The starting design was a nanobody modelled against a DUF4926 domain-containing protein from an Actinomycetota bacterium. All structures and binding effects described here were computed, and none was measured.

Target sequence: MLTMDYRMVDVLNADQLEENDLIGIAESIVKIISITPTKEGFVLIHEDEYGEKDVLEIFDDEQFELFILE

Starting nanobody: QVQLVESGGGSVQAGGSLRLSCAASGVTGLLIYMGWFRQAPGKQREFVAAISISGGNTYYADSVKGRFTITRDNAKNTMYLQMDSLKPEDTAVYYCNAQVIDSSGIYTAYWGQGTQVTVSS

The two are predicted to dock like this:
């Protein structure tokens, strides 16, 4: 894949996330594949730059950096 | 080929207003965001504002919050930036930007040619 430059543009609460958002998780930037509500938040399926998918359970008030590609 | 064409730039006195437009054409993938960046001479390009296509959510750099408003006209496939209470520090070339996922799932950014905004004190 090509070299990517990411620009952080905001910090979002979990309930503001949308599919296809690029967000920071730990030290990586991932694409949100799906968002499924739970009692206290959401379950995210996300994909890293290598195409590897993972699952993360989050609470409603958790915050994530939002990125766009520059 | 995606093309973004900015218009509406110009010169104005401090405290004045301008409205920028960005018309998008040739989008064949999934448009995720449209937005604005700006670059003053000798400075790095900086984020100004963005709007999500799906949710209509808006995001602003701290330096423009409360003064700039980004909107989108779905019928015209056009995005607008209303710039009020302009300051000399807003002087820059403003670039329209679009975030698109193509049919292969590749995330790509597209840029317009830029439109000059000049704010005199």

With each chain numbered sequentially, the binder's Ser52, Gly55 and Asn57 in CDR2 hydrogen-bonded to the target's loop residue Glu18, and Tyr33 in CDR1 bonded to target Asp21. CDR3 lay against target Asn20, Leu22, Ile68 and Leu69. From the framework, Phe37, Phe47 and Trp111 packed on target Arg7, Val9, Ile68 and Glu70, while Arg45 formed a salt bridge with Glu70. Every mutation was made in the binder, on the best design so far, called the template.

## Mutant 1: S54E and I101H

With S54E and I101H present, the binder's predicted hold loosened greatly. His101 hydrogen-bonded to target Lys31, whereas Ile101 had packed on Asn20. Ser54 had grazed target Glu18, but Glu54 found no stable partner, perhaps because the carboxylates repelled each other. Either mutation could have been responsible.

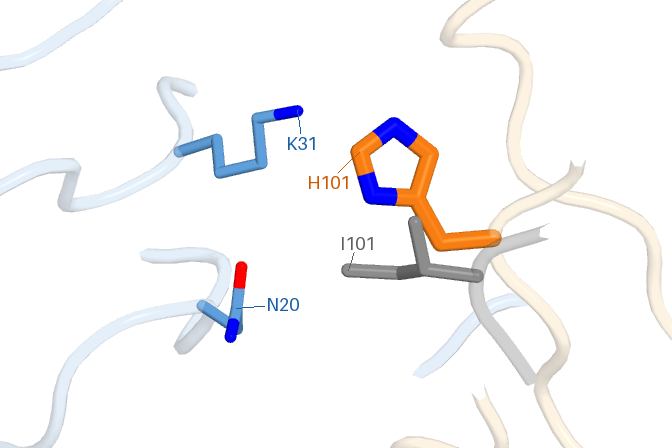
I101H beside target Asn20 and Lys31, with the old side chain gray, the new one orange and target residues blue. Dashes in these pictures mark polar contacts in a single prediction; the description keeps to bonds found in a majority of the models.

## Mutant 2: G55P

Judged against the template, G55P had a far looser modelled hold, with no reliable placement on the target. The backbone of Gly55 had hydrogen-bonded to target Glu18. Proline lacks an amide hydrogen and restricts the backbone, so it probably removed that bond or distorted the loop.

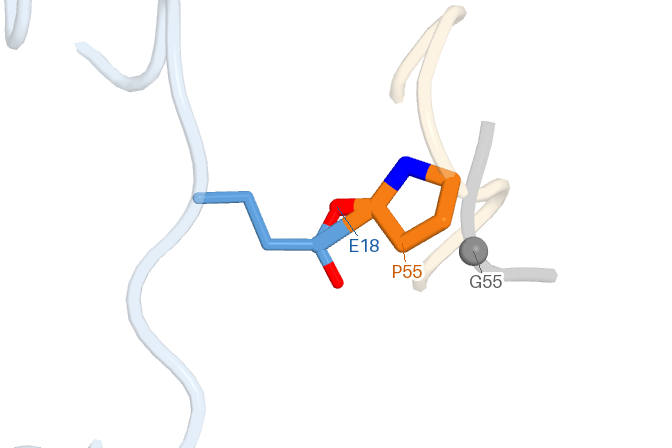
G55P beside target Glu18.

## Mutant 3: Y59L and Q99F

Y59L with Q99F produced much weaker predicted binding and an uncertain pose. Tyr59 had covered target Asp10, Leu12 and Leu66, while Gln99 had packed on Ile68 and Leu69 and bonded to the Leu69 backbone. Neither new side chain could hydrogen-bond, which may have mattered.

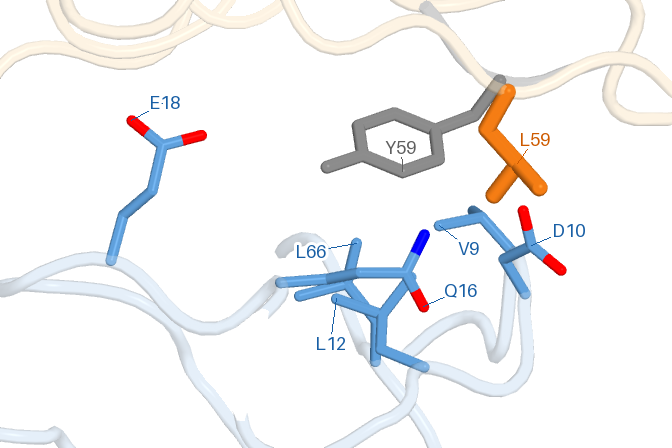
Y59L overlaid on the template's pose, near target Asp10, Leu12 and Leu66.

## Mutant 4: Q99F and T108V

Taken together, Q99F and T108V appeared to disfavor binding strongly in the model, which could not settle on a complex. Thr108 had only brushed target Leu69, so suspicion fell on the loss of the Gln99 amide, although Phe99 was never tested alone.

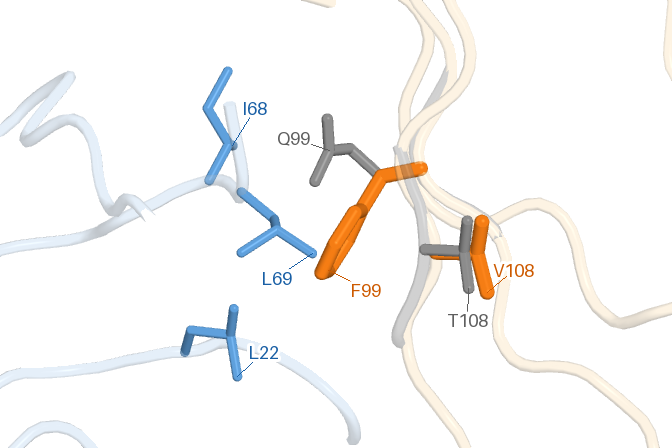
Q99F and T108V overlaid on the template's pose, near target Leu22, Ile68 and Leu69.

## Mutant 5: N57D and Y59L

Once N57D and Y59L were introduced, the computed hold slackened sharply and no dependable pose remained. Asp57 replaced a hydrogen-bond donor to target Glu18 with a like charge. Leu59 also removed the ring over target Asp10, Leu12 and Leu66, so the cause was ambiguous.

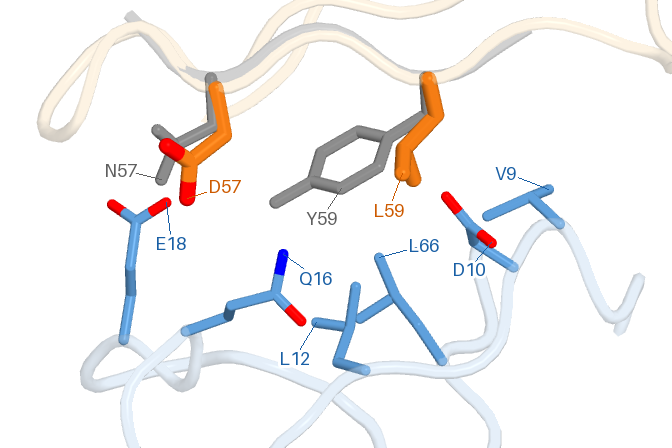
N57D and Y59L overlaid on the template's pose, near target Asp10, Leu12, Glu18 and Leu66.

## Mutant 6: Y33F and A109I

Compared with the template, the Y33F/A109I mutant was predicted to hold far more loosely, and its position was unresolved. Phe33 lacked the hydroxyl that had bonded to target Asp21, and Ile109 added bulk where alanine had fitted against Leu69. Either might have upset the interface.

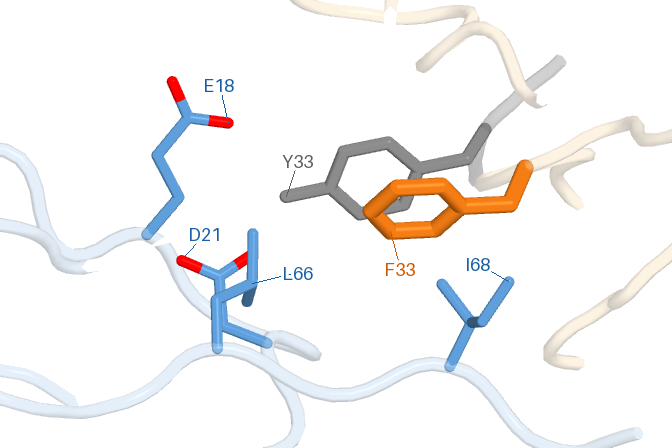
Y33F near target Asp21 and Ile68.

## Mutant 7: N57R and A109G

N57R with A109G gave much weaker modelled binding and no credible pose. Arginine complements target Glu18 in charge but may have been too long to reproduce the Asn57 hydrogen bond. Gly109, meanwhile, gave up the methyl group that had touched target Leu69.

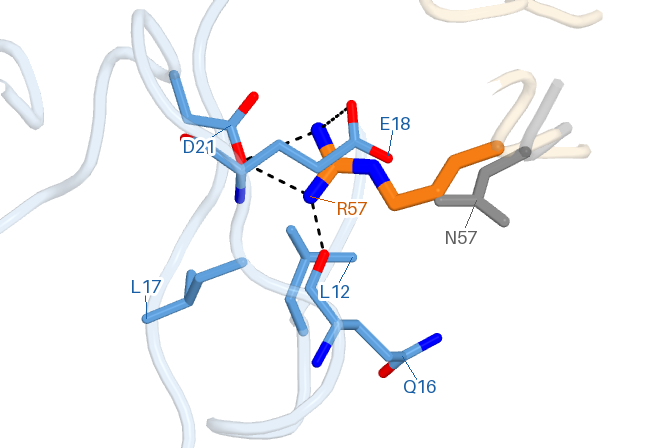
N57R near target Gln16, Glu18 and Asp21.

## Mutant 8: S52D and Q99N

As a pair, S52D and Q99N were predicted to disfavor binding heavily, leaving the complex ill-defined. Asp52 put a carboxylate where serine had bonded to target Glu18, a likely repulsion. Asn99 shortened the amide side chain that had reached the target's Leu69 backbone, but its effect could not be separated here.

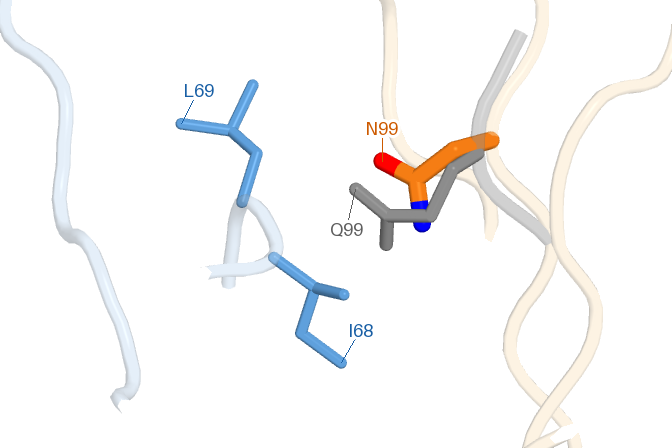
Q99N overlaid on the template's pose, beside target Ile68 and Leu69.

## Mutant 9: G55S and I106V

With G55S and I106V in place, the predicted hold tightened. Ser55 hydrogen-bonded to target Glu18, as the glycine backbone had, and its hydroxyl plausibly suited that carboxylate. Neither Ile106 nor Val106 made lasting contact, though an indirect contribution could not be excluded. This mutant became the template.

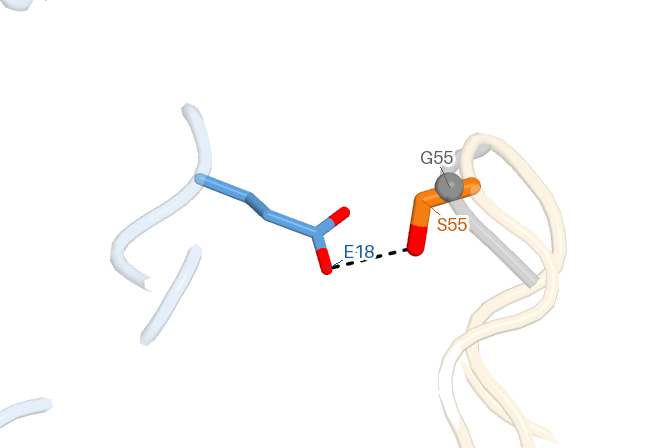
G55S beside target Glu18.

## Mutant 10: Q99N and Y107W

Against the new template, the Q99N/Y107W mutant had a looser computed hold. Asn99 kept the bond to the target's Leu69 backbone but lost contact with Ile68. Trp107 retained tyrosine's packing on target Leu22 and Leu69 and added Asn20 and Lys31, while binder Ala109 reached Glu70. These broader contacts did not explain the decline.

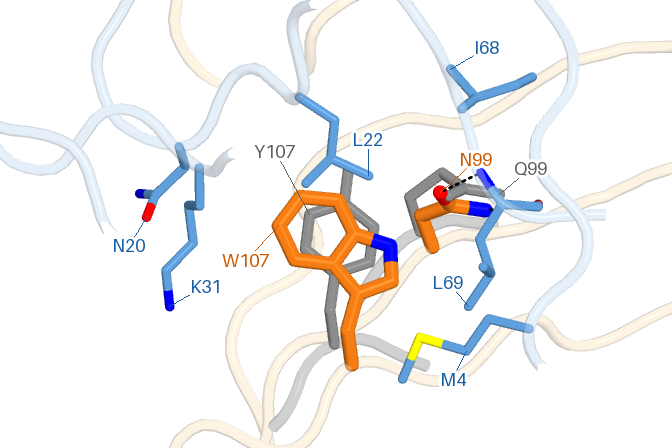
Q99N and Y107W near target Asn20, Leu22, Lys31 and Leu69.

## Mutant 11: Q99N

Q99N alone produced tighter predicted binding. Asn99 again left target Ile68 while keeping its packing and backbone bond at Leu69. Binder Asn97 now bonded to that backbone too, and Tyr107 regained an earlier bond to the target's Asn20 backbone and packed on Lys31. The shorter side chain may have let its neighbors settle closer. This result implicated Trp107 in mutant 10 and, less directly, Asp52 in mutant 8. Q99N joined the template.

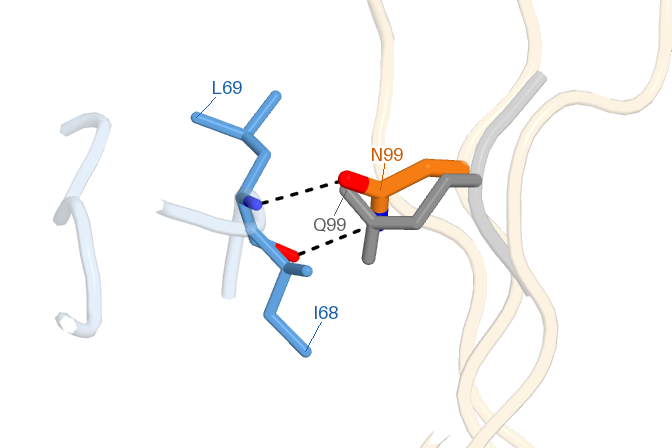
Q99N beside target Ile68 and Leu69.

## Mutant 12: S52I

Taken on its own, S52I appeared strongly unfavorable to modelled binding, and no trustworthy pose emerged. Isoleucine could not replace serine's hydrogen bond to target Glu18, and its branched hydrocarbon probably crowded this polar site.

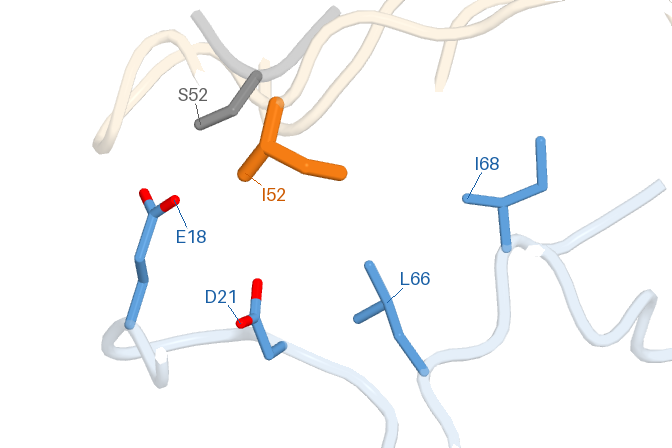
S52I overlaid on the template's pose, near target Glu18 and Asp21.

## Mutant 13: N99V and A109V

When N99V and A109V were present, the expected hold weakened greatly and the placement became uncertain. Val99 had no amide to offer the target's Leu69 backbone, and Val109 enlarged a residue lying against Leu69 and Glu70. Both changes echoed earlier losses, but neither was isolated.

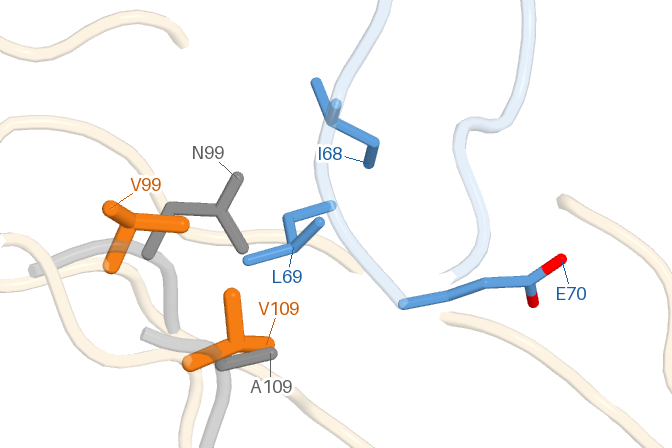
N99V and A109V overlaid on the template's pose, near target Ile68, Leu69 and Glu70.

## Mutant 14: S52G and G105D

Relative to the template, the S52G/G105D mutant had a looser predicted hold. Gly52 lost serine's bond to target Glu18, and the bonds from binder Ser54 and Asn57 went too, while Tyr59 shifted from target Leu12 to Val9. Gly105 had skimmed target Lys31, but Asp105 sat near the like-charged Glu47. Both sites plausibly contributed.

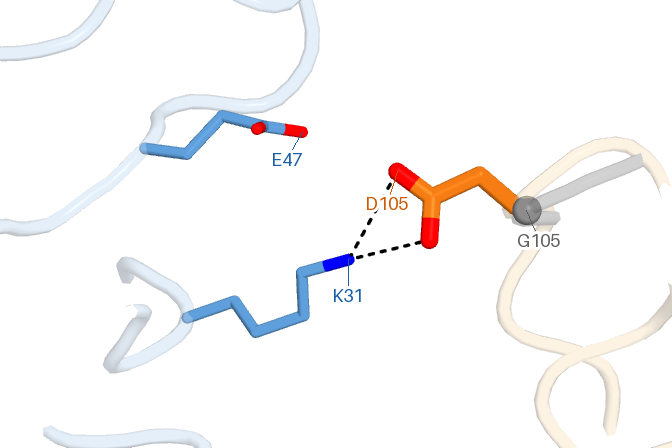
G105D near target Lys31 and Glu47.

## Mutant 15: Y33L

Y33L yielded far weaker computed binding. Leu33 preserved tyrosine's packing on target Ile68 but not its hydrogen bond to Asp21. Binder Ser54 also released Glu18, and Tyr59 left Leu12, suggesting that Tyr33 had helped position CDR2.

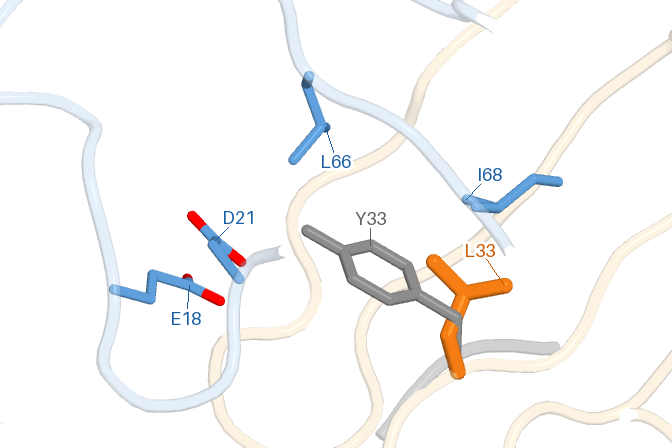
Y33L near target Glu18, Asp21 and Ile68.

## Mutant 16: Y59H and G105N

Together, Y59H and G105N appeared to favor binding in the model. His59 gave up target Leu12 but still packed on Asp10 and Leu66 and added a hydrogen bond to Asp10. Asn105, whose neutral amide can both accept and donate, bonded to target Lys31 and Glu47. These gains presumably outweighed the loss of packing by binder Phe37 and Phe47 on Ile68, though neither mutation could be credited alone. Both were retained.

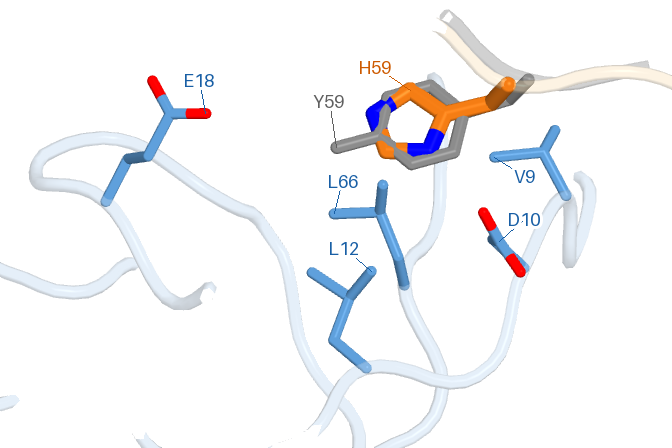
Y59H near target Asp10, Leu12 and Leu66.

## What the target favored

The best design carried G55S, Y59H, Q99N, G105N and I106V. Its interface was modelled with confidence, and its predicted binding far exceeded that of the starting design.

Final nanobody: QVQLVESGGGSVQAGGSLRLSCAASGVTGLLIYMGWFRQAPGKQREFVAAISISSGNTHYADSVKGRFTITRDNAKNTMYLQMDSLKPEDTAVYYCNANVIDSSNVYTAYWGQGTQVTVSS

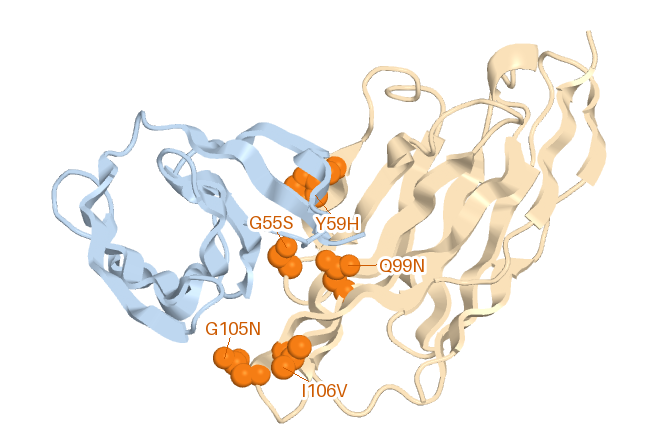
The final complex, with the target pale blue, the binder pale orange and side chains differing from the start as orange spheres.

The predictions favored small, neutral hydrogen-bond donors around target Glu18, supplied by binder Ser52, Ser54, Ser55 and Asn57. They also favored Tyr33 for target Asp21, a short amide at binder position 99 for the Leu69 backbone, and tyrosine over tryptophan at 107. His59 facing target Asp10 and Asn105 bridging Lys31 and Glu47 were supported only as a pair. The binder's framework residues Phe37, Arg45, Phe47 and Trp111 remained against the target, though their importance was untested.

The clearest predicted liabilities were proline at binder position 55, isoleucine at 52 and leucine at 33, each removing a hydrogen-bond donor. Paired mutations argued more tentatively against acidic side chains near target Glu18 or Glu47, arginine at binder position 57, leucine at 59, hydrophobic residues at 99 and replacement of Ala109.